Student: A phenylalanine sits on a strand of the target, a dUTP diphosphatase from an unclassified Caudoviricetes virus, with aromatic rings from our nanobody gathered around it.

The target is: MLSINFTKLSEHATAPFQKRVTDSGFDLFTSEPITLAPFQQEGCTKALPTGIAFDIPNQVEGCVRPRSGLSLQGELLVWYGTVDQEYTGEVKVIVTNLTNKPQFINRGFKIAQIVFTQRSYAQMKEVAEIEHKDRGEKGFGSSGNGTVTIEEPVQKTFITPEGEEVNGVEITLFPEVGQVWKHKETNGNVRGYYLVTDLKNDPHFVETAVVTAEKVKYKCYTAVYYYLNHVKWLMSPEQFIDELELETDPHIISKVITAIKEEQQD

The starting nanobody, numbered sequentially along the chain, is: EVQLVESGGGLVQAGGSLRLSCVASGIDLRNSGNAWYRQPPGNERDWVATIFGTDTLHADSVKGRFTVSRDNAKNTLYLQMNSLEPEDTATYYCWDYYRDIWGQGTLVTVSS

Modelled complex:
């Protein structure tokens, strides 16, 4: 359980509030009455005081985020903000009035939320050139970075749902389009089946393109996640292989594919 | 009864100054947001300035020339208008945010 120390800098500050421990954020409240000018006039954007300061642990940051209900009203734009671990001053929420009328925000108004997330320290290294993450540059790998590590097959005996023993090769390789995968540790409770529908180069996943440690380089790709429902998801190759295992039962595979195709026709 | 009463309007030459007052009764201005608006002849009401707590704002058209203030002891809102221009000619209204009430207005005429 992450513990965040905070203090009130004003008698008018309201302690950050979280209704349930499973909620992503803590509510932040204004500590003073503030007025905002009409949109595009000077003073339409202000940093609103909360009267709160945090003692944020190492490798944690505070992420100030809008509240969806307030954002839906379309009158106040709450800007995303970062509270760094070394910042011990008052947290302020940047807000823009989008209306053509002045706005008045009283103290104690639930203006935003803050989410505490773990972050990595990073060092920038300049390089002369970035390797292309697809075939466009003809640098490394094939389309999709889908080269396969060549290893001797591991022979295993599998039991069919009918109770027959069959010999096979366990493949712990890169996902392929059309395969169905499942969670490794379901303990009999299937949490969902993942039908791989596409493998793409994606600049946001370039740093995760190397899936195998040995001889195979992978480009970033898209994995589609289904649990008997039509829901599309993206996952890094490393997370996909780490958390999931290939489903090899052809009856289960056929049933999953059929269910997904039937939902997609709606 | 809750009332806002403006005063201090009148005729003034361009480049002159004028101070408007808005006296409140039946409410405490310190616990609300207050504003000045103006309505030029034949036009809609335009926002001029607001005060809320200690925070103040002015419309871009009057910034640097007009100053809104409040005297909590006298329960009075003020608008100090300097460097007046003919375009500032309007009826000026005091407004209270929480009660959504307006004063009767005070006419300001700025001559060339």
């Amino acid at each position: 359980m992450l513990s965040i120390n905070f203090t009130k800098l004003s008698e008018h500050a309201t302690a950050p509030f979280q209704k349930r421990v499973t909620d992503s954020g803590f509510d932040l409240f204004t500590s003073e009455p503030i007025t905002l000018a009409p949109f595009q006039q000077e003073g339409c954007t202000k940093a609103l005081p909360t009267g709160i300061a945090f003692d944020i642990p190492n490798q944690v940051e505070g992420c100030v985020r809008p509240r969806s209900g307030l954002s839906l009203q379309g009158e106040l734009l709450v800007w995303y903000g970062t509270v760094d671990q070394e910042y011990t001053g008052e947290v302020k929420v940047i807000v823009t009035n989008l209306t053509n009328k002045p706005q008045f925000i009283n103290r104690g108004f639930k203006i935003a939320q803050i989410v505490f997330t773990q972050r990595s320290y990073a060092q920038m290294k300049e390089v002369a050139e970035i390797e292309h993450k697809d075939r466009g540059e003809k640098g490394f790998g094939s389309s999709g970075n889908g080269t396969v590590t060549i290893e001797e097959p591991v022979q295993k005996t599998f039991i069919t749902p009918e109770g027959e023993e069959v010999n096979g090769v366990e493949i712990t390789l890169f996902p392929e389009v059309g395969q169905v995968w499942k969670h490794k540790e379901t303990n009999g409770n299937v949490r969902g089946y993942y039908l791989v529908t596409d493998l793409k180069n994606d600049p946001h996943f370039v740093e995760t393109a190397v899936v195998t440690a040995e001889k195979v380089k992978y480009k970033c790709y898209t994995a589609v996640y289904y649990y008997l429902n039509h829901v599309k998801w993206l996952m890094s190759p490393e997370q996909f292989i780490d958390e999931l295992e290939l489903e090899t039962d052809p009856h289960i595979i056929s049933k999953v594919i059929t269910a997904i195709k039937e939902e997609q026709q709606d | 009864e809750v009332q806002l009463v403006e005063s201090g309007g009148g005729l003034v030459q361009a480049g002159g100054s004028l101070r408007l007052s808005c006296v409140a009764s039946g409410i405490d201005l310190r616990n609300s947001g207050n504003a000045w608006y103006r309505q030029p002849p034949g036009n809609e009401r335009d926002w001029v300035a607001t005060i809320f707590g200690t925070d103040t704002l002015h419309a871009d058209s009057v910034k640097g020339r007009f100053t809104v203030s409040r005297d909590n002891a006298k329960n009075t809102l003020y608008l100090q208008m300097n460097s007046l221009e003919p375009e500032d000619t309007a009826t000026y209204y005091c407004w209270d945010y929480y009660r959504d009430i307006w004063g009767q207005g005070t006419l300001v005429t700025v001559s060339s």

How do they meet?

Tutor: All structures and outcomes here are computed, and no experiment supports them. That ring is the target's Phe104, touched by the binder's Thr50, Phe52, Trp95 and Tyr97. The binder's CDR2 also lies along the target's Pro33 to Ala37 and reaches Lys46, while its framework meets Pro38, Gln41, Glu42 and Pro102.

Student: Take the binder mutations L57F/Y97R. Leu57 in CDR2 contacts the target's Thr35, Leu36, Ala37 and Lys46, and Tyr97 in CDR3 rests on Phe104.

Tutor: Predicted affinity is far lower, and no reliable pose emerges. Crowding at 57 or replacing a ring with a charge at 97 could be responsible. We keep the starting design.

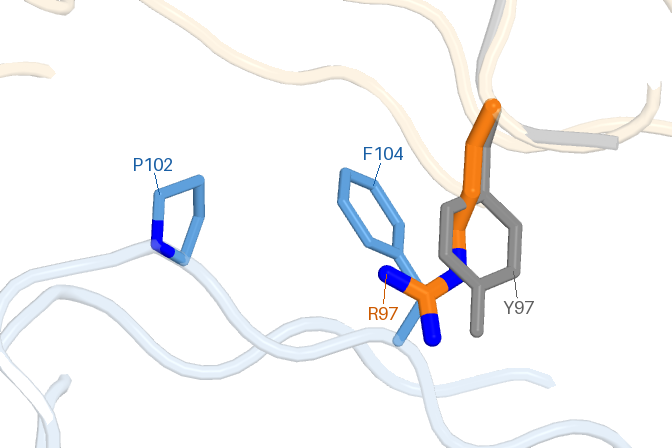
Y97R is overlaid near the target's Pro102 and Phe104, with the old side chain gray, the new one orange and target residues blue. Each close-up shows one of several predicted models, with close polar atoms joined by dashes; the discussion ignores those that don't recur across predictions.

Student: What about F52W? Phe52 in CDR2 spans the target's Pro33, Ile34, Phe104, Ile105 and Asn106.

Tutor: It ranks about the same and is not kept. Tryptophan touches the same residues, with small gains and losses elsewhere, so the patch seems to accept a larger ring without rewarding it.

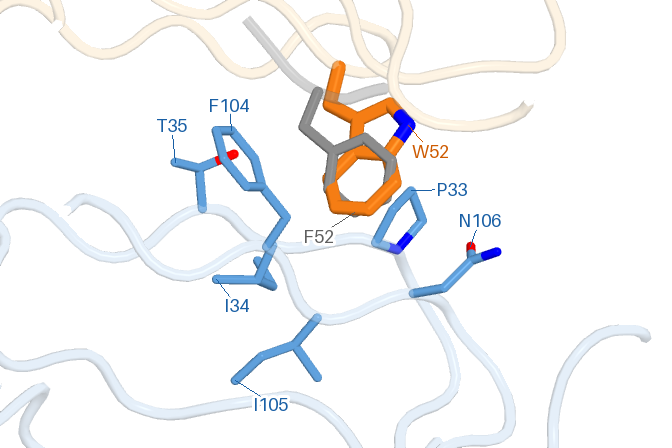
F52W is shown with the target's Pro33 to Thr35 and Phe104 to Asn106.

Student: And Y97I, changing only that tyrosine against the target's Phe104?

Tutor: The modelled interface deteriorates sharply, leaving the binder's placement uncertain. Isoleucine is hydrophobic, but its branched shape probably cannot replace a flat ring here.

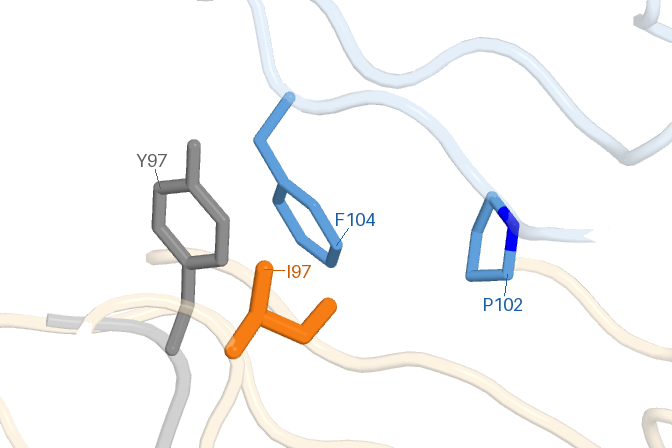
Y97I is shown beside the target's Pro102 and Phe104.

Student: Y98F removes a hydroxyl in CDR3, where Tyr98 hydrogen-bonds to the target's Asn106.

Tutor: That is predicted to boost binding, and it becomes the best design so far. Phe98 makes no lasting contact with the target. The hydrogen bond appears dispensable, though the contacts don't explain the gain.

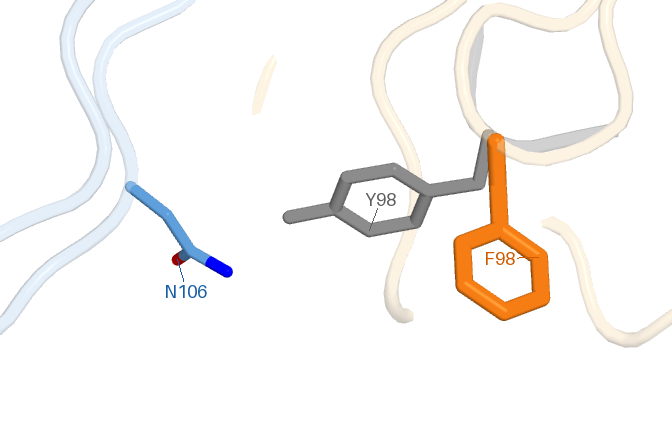
Y98F is shown near the target's Asn106.

Student: With Phe98 in place, how does F52L fare? Phe52 covers the same target patch as before, plus Thr35.

Tutor: It ranks worse, with no dependable pose. Since phenylalanine and tryptophan both fit, leucine may offer too little flat surface to bridge the target's two segments.

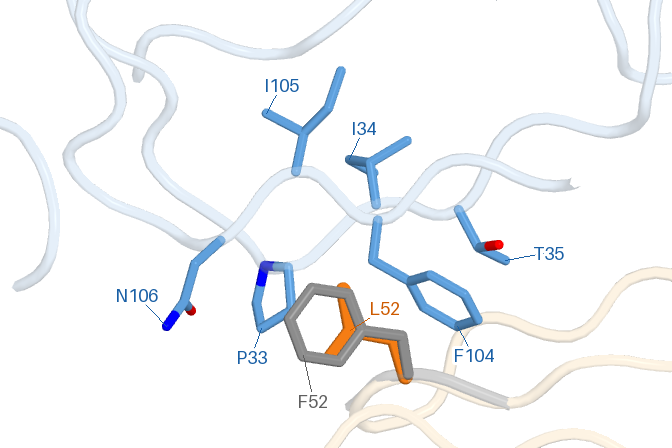
F52L is overlaid on the target's Pro33 to Thr35 and Phe104 to Asn106.

Student: R30E/N34T alters CDR1. The binder's Arg30 has no persistent target contact, and its Asn34 only grazes the target's Phe104.

Tutor: Predicted affinity is higher, so both mutations carry forward. Glu30 still has no persistent contact and Thr34 remains marginal. The contacts offer no explanation, and neither mutation can be credited alone.

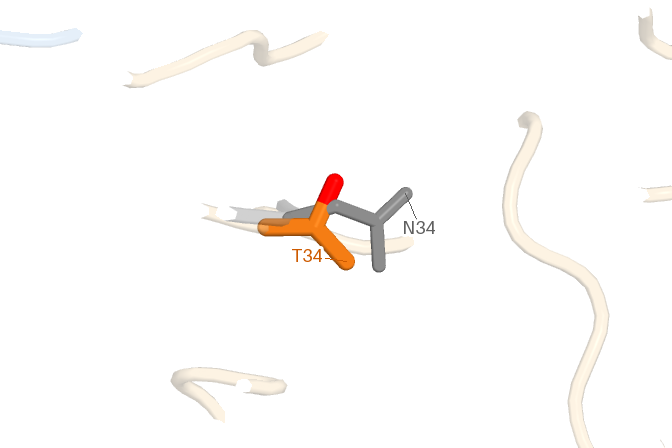
N34T is shown, with no target residue close enough to draw.

Student: What happens with W95F? Trp95 in CDR3 lies against the target's Phe104.

Tutor: It is predicted to bind far more weakly, and its position on the target becomes unclear. Aromatic character alone seems insufficient; the broader indole may be needed to cover Phe104 or support neighbouring binder residues.

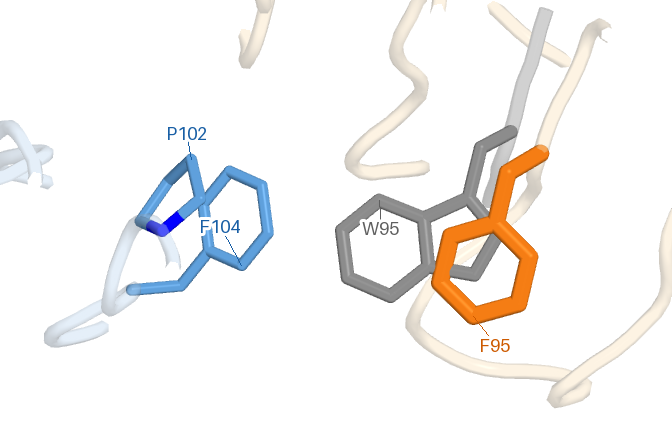
W95F is shown with the target's Pro102 and Phe104.

Student: Consider F52Y/L57F. Phe52 sits between the target's Pro33 and Phe104 segments, and Leu57 touches Thr35 through Ala37 and Lys46.

Tutor: This ranks far worse and yields no trustworthy pose. L57F also appeared in the earlier pair, making bulk at 57 a suspect, but a poorly accommodated hydroxyl at 52 could contribute too.

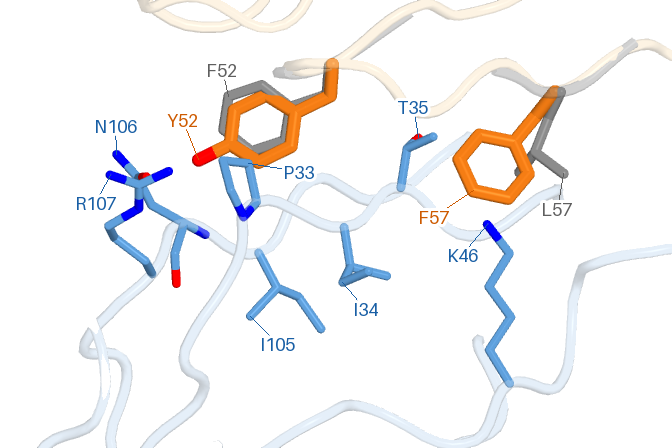
F52Y/L57F is overlaid near target residues including Pro33, Thr35, Lys46 and Asn106.

Student: And L57N, making that leucine beside the target's Thr35, Leu36, Ala37 and Lys46 polar?

Tutor: The modelled interface improves greatly, and this is now the best design so far. Asn57 hydrogen-bonds to the backbone of Thr35 and to Lys46 while still touching Thr35 and Ala37. The binder's Asp55 also gains contact with the target's Ile34. A similarly sized amide probably satisfies polar groups that leucine could only cover.

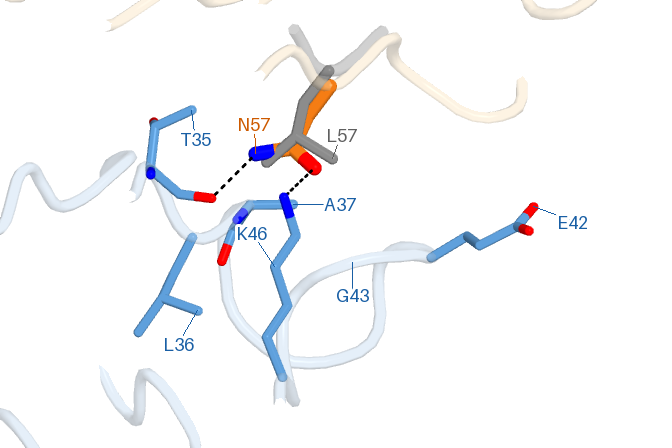
L57N is shown with the target's Thr35 to Ala37, Glu42, Gly43 and Lys46.

Student: What of G33Q/Y97D? The binder's Gly33 in CDR1 just brushes the target's Phe104, and Tyr97 leans on it.

Tutor: The pair is predicted to diminish binding severely, with no well-defined pose. Aspartate is a poor partner for a nonpolar ring, consistent with the other replacements at 97, though glutamine might also crowd the site.

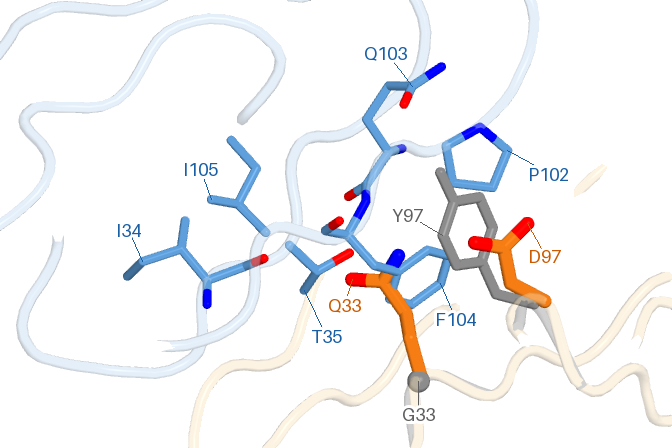
G33Q/Y97D is overlaid near the target's Ile34, Thr35 and Pro102 to Ile105.

Student: N57Q lengthens the amide that bonds to the target's Thr35 backbone and Lys46.

Tutor: Predicted affinity is lower, so Asn57 stays. Gln57 touches Thr35, Leu36, Ala37, Gly43 and Lys46 but loses the hydrogen bonds. The extra methylene likely carries the amide past its partners, and wider contact does not compensate.

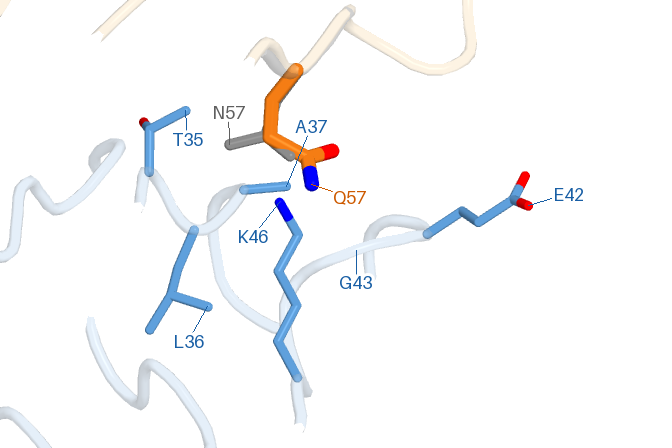
N57Q is shown with the target's Thr35 to Ala37, Glu42, Gly43 and Lys46.

Student: How about G53M? Gly53 in CDR2 scarcely reaches the target's Pro33.

Tutor: It ranks worse. Met53 does settle against Pro33, but the binder's Thr50 loses its hydrogen bond to the target's Thr35, and both Thr50 and Asn57 lose packing there. A side chain at 53 may nudge the loop out of place.

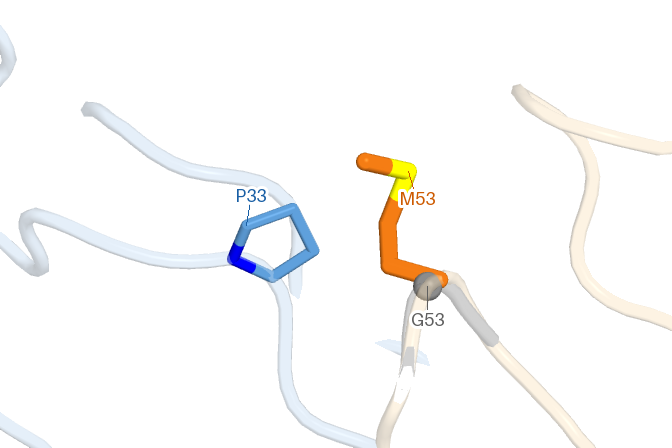
G53M is shown beside the target's Pro33.

Student: And N57Y, replacing the amide bonded to the target's Thr35 and Lys46?

Tutor: The design is predicted to bind much more weakly, and no convincing pose remains. Tyrosine can hydrogen-bond, but its ring is probably too bulky and its hydroxyl too far out.

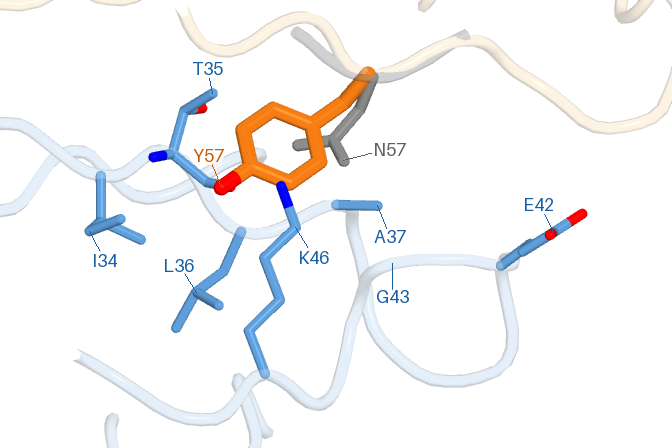
N57Y is overlaid near the target's Ile34 to Ala37, Glu42, Gly43 and Lys46.

Student: G53E/N57L changes both the glycine near the target's Pro33 and the asparagine bonded to Thr35 and Lys46.

Tutor: The modelled interface deteriorates greatly. Glu53 touches Pro33, while Leu57 lies on Thr35, Leu36 and Ala37 without hydrogen bonds. Reversing L57N plausibly explains much of this. The binder's Thr50 also loses its bond to Thr35, as with methionine at 53, so both mutations may contribute.

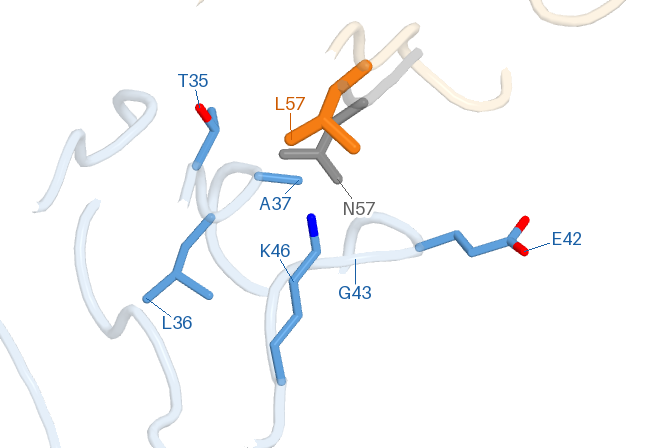
N57L is shown with the target's Thr35 to Ala37, Glu42, Gly43 and Lys46.

Student: What about D55E? Asp55 in CDR2 touches the target's Ile34 and Thr35, bonds to the Thr35 backbone and forms a salt bridge with Lys46.

Tutor: It ranks far worse. Glu55 keeps the backbone bond and salt bridge, but packing on Thr35 goes, as does the hydrogen bond from the binder's Thr50. The longer chain may shift CDR2, although these modest changes only partly explain so large a drop.

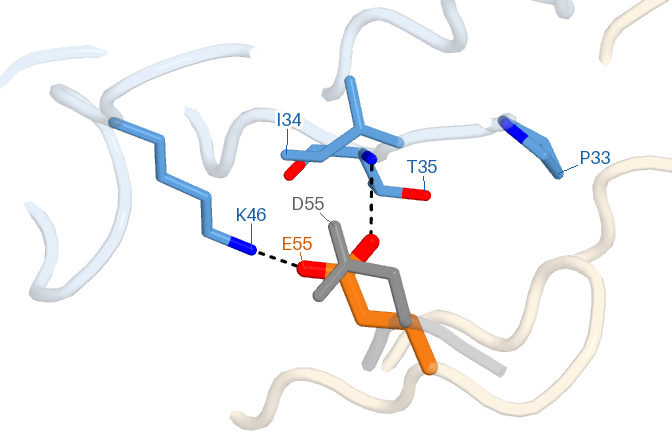
D55E is shown with the target's Pro33 to Thr35 and Lys46.

Student: Which design is best overall?

Tutor: The one carrying R30E/N34T/L57N/Y98F. It ranks far better than the start, and its interface is confidently predicted.

Its sequence is: EVQLVESGGGLVQAGGSLRLSCVASGIDLENSGTAWYRQPPGNERDWVATIFGTDTNHADSVKGRFTVSRDNAKNTLYLQMNSLEPEDTATYYCWDYFRDIWGQGTLVTVSS

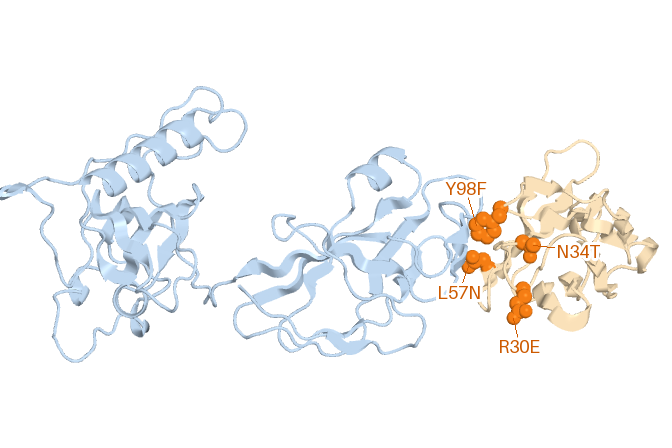
The final complex shows the target in pale blue, the binder in pale orange and side chains differing from the start as orange spheres.

Student: So what does this target want from a binder?

Tutor: Around the target's Phe104, the predictions favor broad aromatic side chains: Trp95, Tyr97, and phenylalanine or tryptophan at 52. At its Thr35 and Lys46, they favor short polar ones, Asp55 and Asn57, alongside Thr50, with Gly53 left small. The binder's Trp47 on the target's Ala37, Pro38, Gln41 and Pro102, and its Asp60 and Lys63 near Glu42, complete the interface, though none is varied here. Phe98 and the Glu30/Thr34 pair are favored for unclear reasons.

The predictions argue against shrinking or removing the rings around Phe104, lengthening the side chains at 55 or 57, and adding bulk at 53, especially when that costs the hydrogen bonds to the target's Thr35.